Q: The target is the DUF6876 domain-containing protein, with this sequence: MDNMLETAQFTGSQTFTRIGFNKSIMSEGVLYVAEKMKAFWLVQDVDLYVRELAKEGKNVNFIVCHVTPDGEGATMTFEDGNDEVLKTVNVSYTDFDFSRIKGEKLTVWVQPNEFGAYTIFLPSEY

The starting binder is: QTLEEIAEEYYDQAKEFIKDMDDEEAEEAEEMLENMASGRHSPEELAELMKILLSQLKEAKKKKKQ

Predicted complex (target, then binder):
């Protein structure tokens, strides 16, 4: 029936989940999306690309990542807090079902954490 | 050298770095490699992501030495 992901219910996060070995973490809302959409690869990609931006000297104190459908794949854009597009990545193929996301656009925010890595969370969890 | 061959070389190098990690970190690193090997990435995307991951593995090894 209605397969929409109810991301708006995530208004803050009390627990965080590691993304890999390197101390980046995701919020409860991001974990929910990753589990429902089998999209841990996407969350991992976000972390890795933000780390590359940091190594390039970009301002990564606040990153907005938008993921939108693009043919059989997706386009990922990484913007700073001033709406400057820092990087655009084309994902050649994905089974991510954008029809389950309101507006057919997944948005996550990324900020540095106290462990020298990154926290990825939903805008609703700010 | 093809992008597939480059990505495979990076994958092999990553496996070597993982051998020196403690059990918890190694399990997490293996999971990251499994996500990359899932077949969702083009050779170009995979080579780029593997290069970034290798950089992170190398940094982790240097921090343990310190």

A: All structures and binding effects here are computed, and none is measured.

Q: The first trial swaps binder S to P at position 42 and A to Y at position 60. S42, in a loop, grazes target S92, and A60, in helix 3, meets target F21. Would predicted binding be better or worse?

A: Better, so this becomes the baseline. P42 rests against target N90, and Y60 stays on F21. Proline may stiffen the loop and tyrosine may cover more of F21's ring, but neither swap is tested alone.

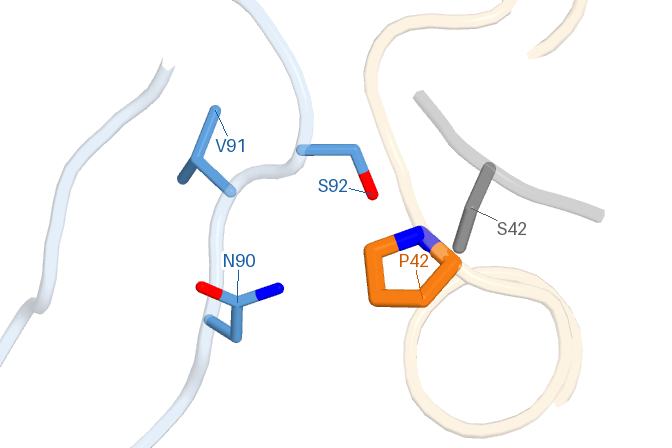
S to P at position 42 near target N90, V91 and S92, with the old side chain gray, the new one orange and target residues blue. Only one of the repeated predictions is pictured each time, with dashes for its possible hydrogen bonds; some don't hold up in repeat predictions, and the text doesn't count them.

Q: Next come A to L at position 29 and N to L at position 35, both in helix 2. A29 touches target F21, while N35 lies against target W41 and hydrogen-bonds to D45. Does the pair help or harm predicted binding?

A: It harms it. L29 hardly reaches F21, and L35 shifts to target F40 and Q44. Leucine's side chain cannot hydrogen-bond to D45, which may contribute.

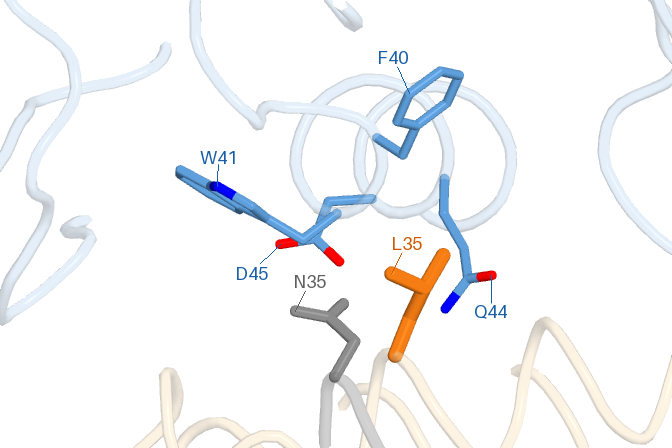
N to L at position 35, with target F40, W41, Q44 and D45.

Q: E25 and helix 3's L53 both contact target F21. Do E to T at position 25 and L to F at position 53 make a better or worse binder?

A: A worse one, by prediction. Both still touch F21, so their own contacts explain little. Elsewhere, binder M32 loses target L48 and binder R40 loses target V91.

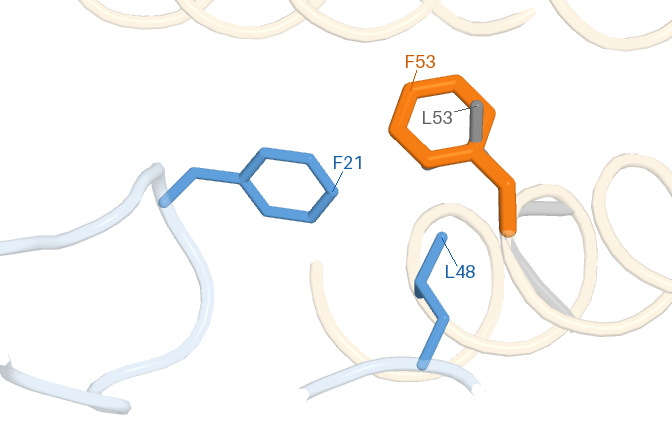
L to F at position 53, with target F21 and L48.

Q: Take M to G at position 32 and Q to K at position 56. M32 lies against target F21, Q44 and L48; Q56 touches target F21 and hydrogen-bonds to R51. Is the computed effect on affinity positive, negative or null?

A: Strongly negative, with no reliable binding arrangement. Glycine removes a side chain and can loosen a helix, while lysine may repel R51.

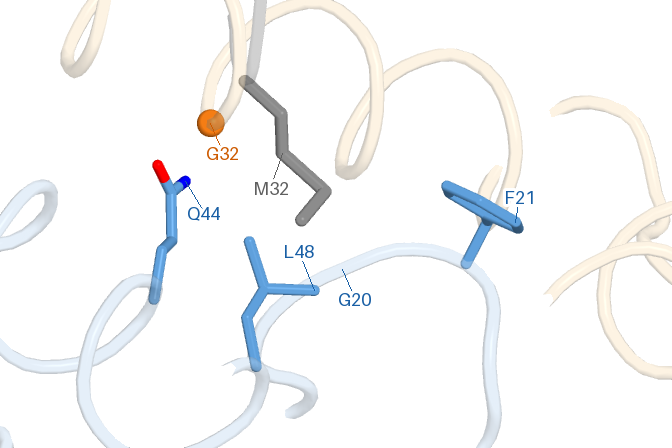
M to G at position 32, overlaid on the baseline's pose, with target G20, F21, Q44 and L48.

Q: E28 sits against target G20, and P42 against target N90. Can I order E to M at position 28 with P to M at position 42 and expect to keep binding?

A: No, predicted binding drops sharply. The binder docks differently, with M28 skimming target T17 and E35, and M42 skimming target D45. The original residues may help set its orientation.

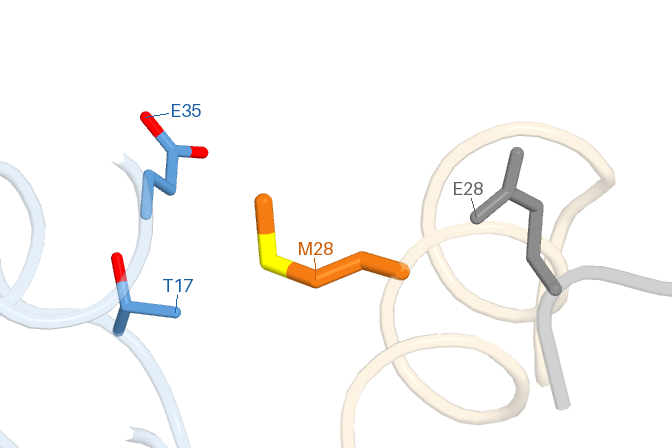
E to M at position 28, with the baseline overlaid on the variant's pose, near target T17 and E35.

Q: Consider N to Y at position 35 and E to P at position 48. N35 contacts target W41 and D45. E48 touches target Y49 and salt-bridges to K87, close to acidic target E52 and E56. Is this variant predicted to bind more poorly than the baseline?

A: Yes, far more poorly, and its placement is uncertain. Proline probably disrupts helix 3, and tyrosine may be too bulky for asparagine's spot.

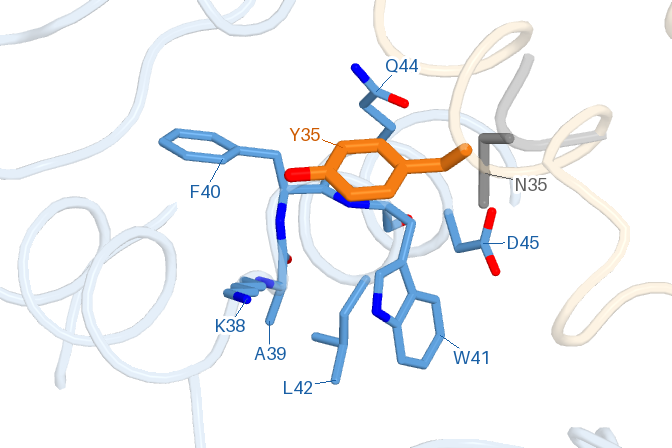
N to Y at position 35, overlaid on the baseline's pose, with target K38 through L42, Q44 and D45.

Q: What about E to D at position 25 and K to R at position 61? E25 touches target F21, and K61 has no lasting target contact. Better or worse?

A: Better, the prediction says, and both swaps enter the baseline. D25 keeps F21 and gains a salt bridge to target R18, perhaps because the shorter side chain places its charge well. R61 makes no lasting contact, so D25 is the likelier contributor.

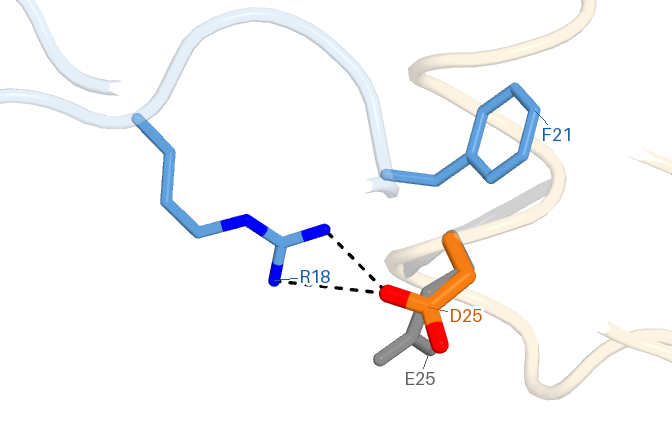
E to D at position 25, with target R18 and F21.

Q: D25 now holds target R18 and F21, while M36 only brushes target D45 and L48. Do D to E at position 25 and M to L at position 36 help or harm?

A: They harm predicted binding. L36 settles against target L48, but binder M32 loses that contact, and E25 only grazes R18 and F21. Although binder E28 picks up a bridge to R18, the result again suggests aspartate suits position 25.

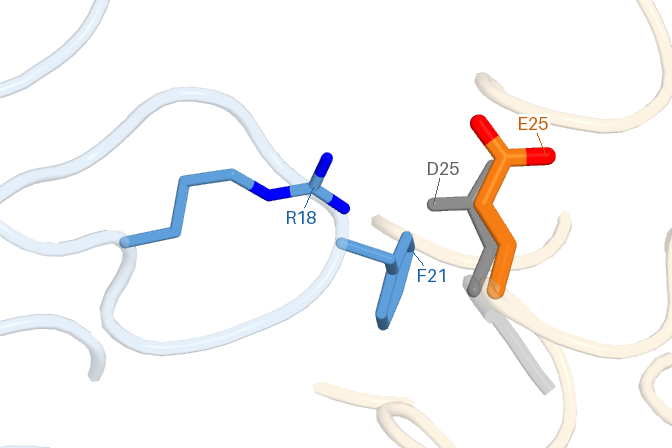
D to E at position 25, with target R18 and F21.

Q: Q56 hydrogen-bonds to target R51, and both it and L57 touch target F21. Do Q to Y at position 56 and L to Y at position 57 give a better or worse binder?

A: A much worse one, as modelled. Y57 keeps F21, and Y56 contacts target F21, N22 and L48 and hydrogen-bonds to D47 and R51. However, binder L53 loses F21 and binder E48 loses its bridge to target K87. The rings may push helix 3 out of place.

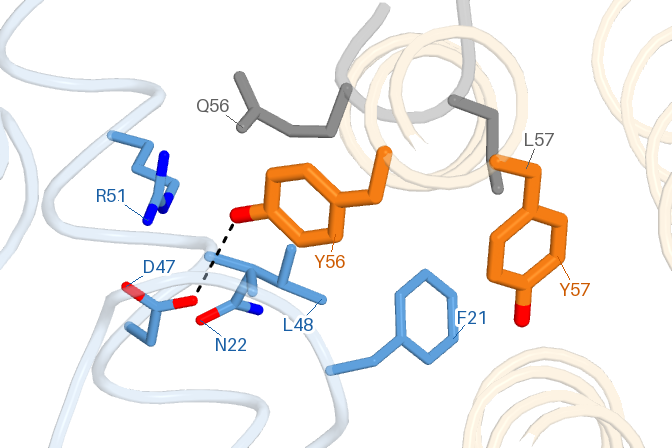
Q to Y at position 56 and L to Y at position 57, with target F21, N22, D47, L48 and R51.

Q: M32 spans target F21, Q44 and L48, and L57 meets F21. What is the effect on affinity of M to T at position 32 with L to V at position 57?

A: Strongly negative, by prediction. V57 still touches F21, but T32 retains only Q44, with a hydrogen bond. Both new residues branch near the backbone, which may cost reach and helix stability.

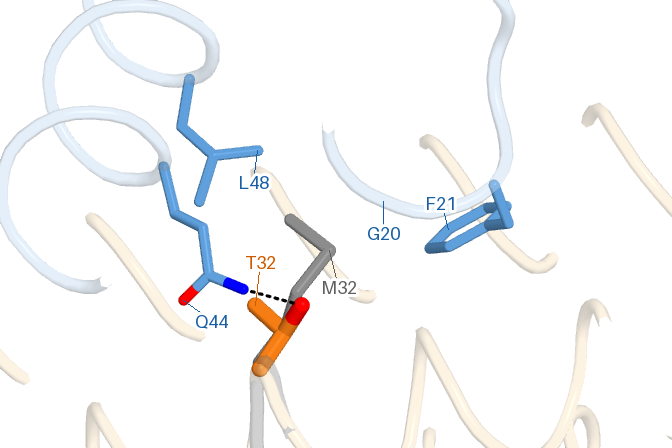
M to T at position 32, with target G20, F21, Q44 and L48.

Q: E24 barely reaches target R18. Binder R40, in a loop, lies against target W41 and V91 and hydrogen-bonds through its backbone to S92. Can I order E to W at position 24 and R to M at position 40 without losing binding?

A: No, expect a steep drop, and no dependable pose emerges. Losing R40 may unsettle the loop, though the bulky tryptophan could also be responsible.

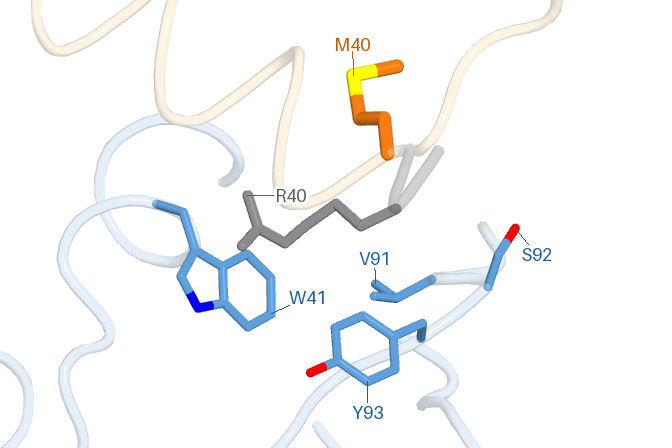
R to M at position 40, overlaid on the baseline's pose, with target W41, V91, S92 and Y93.

Q: Now take E to R at position 28 and P to A at position 42, replacing the residues against target G20 and N90. Is this a poorer binder than the baseline?

A: Yes, a far poorer one in the prediction. It docks differently, and neither new residue keeps a steady contact. Arginine might repel target R18, but both trials at these positions change them together, so the cause is unresolved.

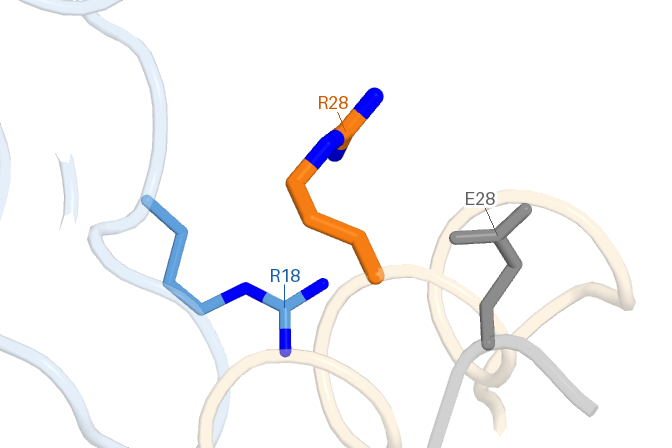
E to R at position 28, with the baseline overlaid on the variant's pose, near target R18.

Q: M32 contacts target F21, Q44 and L48, and E45 contacts target V89. Would binding be better or worse after M to D at position 32 and E to T at position 45?

A: Neither; it is predicted to be similar, and the baseline stays. T45 only skims target Y49, N90 and V91. D32 touches target G20 and Q44 and hydrogen-bonds to F21's backbone, while binder E28 gains target R18 and F21. These contacts may make up for the lost methionine.

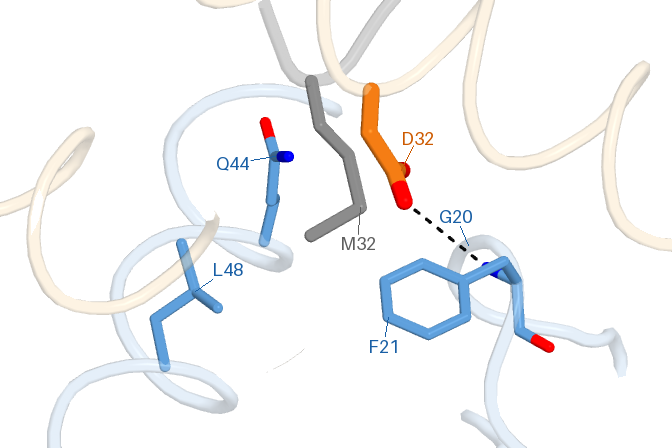
M to D at position 32, with target G20, F21, Q44 and L48.

Q: E48 salt-bridges to target K87 but sits against like-charged target E52. Q56 touches target F21 and hydrogen-bonds to R51. Do E to S at position 48 and Q to L at position 56 help or harm?

A: They help predicted binding, and both are carried forward. S48 hydrogen-bonds to E52, and L56 lies against F21 and R51. Less repulsion and a compact nonpolar contact plausibly outweigh the lost bridge and hydrogen bond.

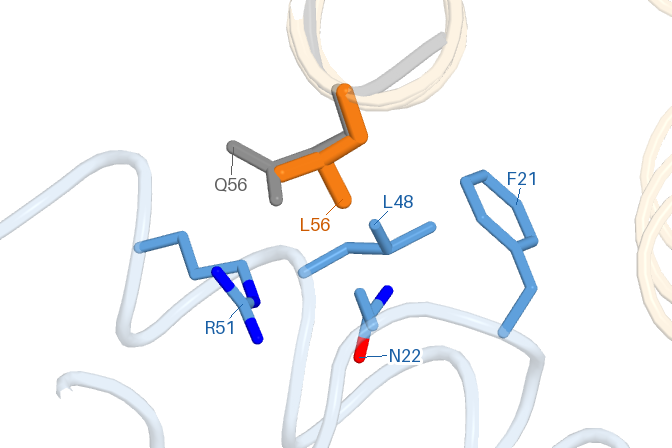
Q to L at position 56, with target F21, N22, L48 and R51.

Q: Binder M21, in a loop, touches target F21. N35 now hydrogen-bonds to target Q44, D45 and W41's backbone. Do M to F at position 21 and N to I at position 35 make a better or worse binder?

A: A much worse one, as computed. The new phenylalanine still meets target F21. I35 touches W41 and Q44 but loses the hydrogen bonds, a likely cost since every trial replacing N35 fares worse.

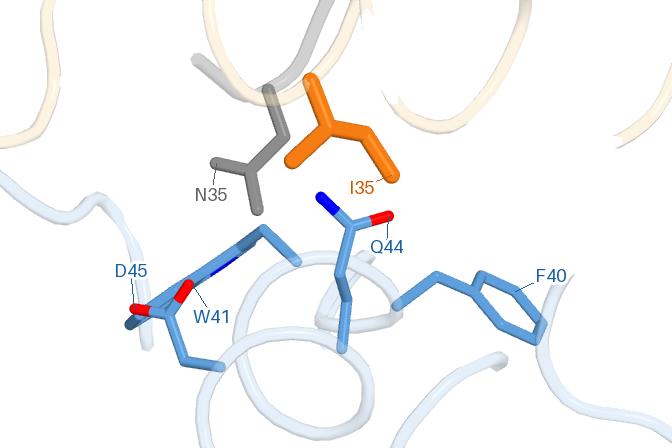
N to I at position 35, with target F40, W41, Q44 and D45.

Q: E24 grazes target R18, and L56 contacts target F21 and R51. Is the effect of E to L at position 24 with L to F at position 56 positive, negative or null?

A: Strongly negative in the prediction, with no trustworthy pose. As with tyrosine, a ring may crowd position 56, though losing E24's charge could also matter.

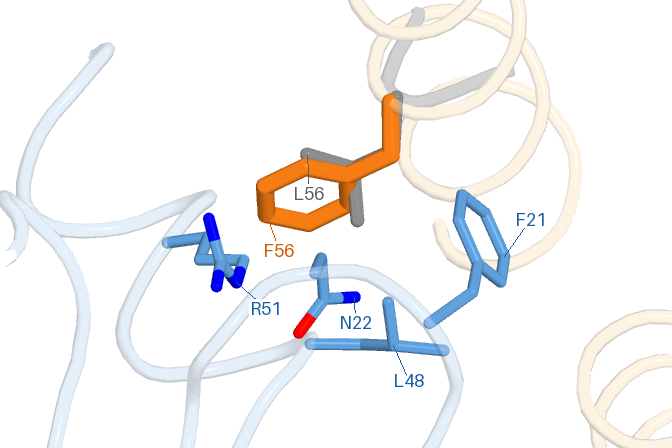
L to F at position 56, overlaid on the baseline's pose, with target F21, N22, L48 and R51.

Q: Which design is best overall?

A: The one carrying D25, P42, S48, L56, Y60 and R61. It is predicted to bind far better than the start, with a confidently modelled interface: QTLEEIAEEYYDQAKEFIKDMDDEDAEEAEEMLENMASGRHPPEELASLMKILLSLLKEYRKKKKQ

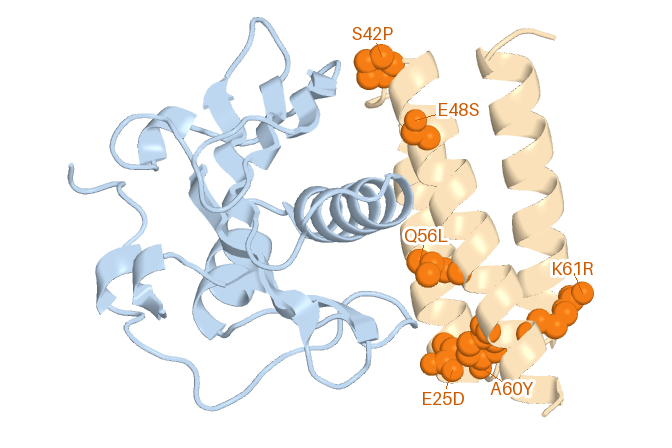
The final complex, with the target pale blue, the binder pale orange and side chains that differ from the start as orange spheres.

Q: What does this target want from a binder?

A: The predictions favor a largely nonpolar cradle for target F21, made of binder M21, A29, M32, L53, L56, L57 and Y60, with binder L49 and I52 covering target L48. Around it they favor a short acid at position 25 for target R18, asparagine at 35 for hydrogen bonds to target W41, Q44 and D45, and a small neutral polar residue at 48 facing target E52. They also favor keeping binder E28, and the loop residues R40 and P42 along target N90 to S92. Position 32 can take aspartate, at least alongside T45.

They disfavor rings or lysine at binder position 56, glycine or threonine at 32, bulky hydrophobic residues at 24 or 35, and proline within helix 3. Since the swaps come in pairs, each single-position preference remains an inference.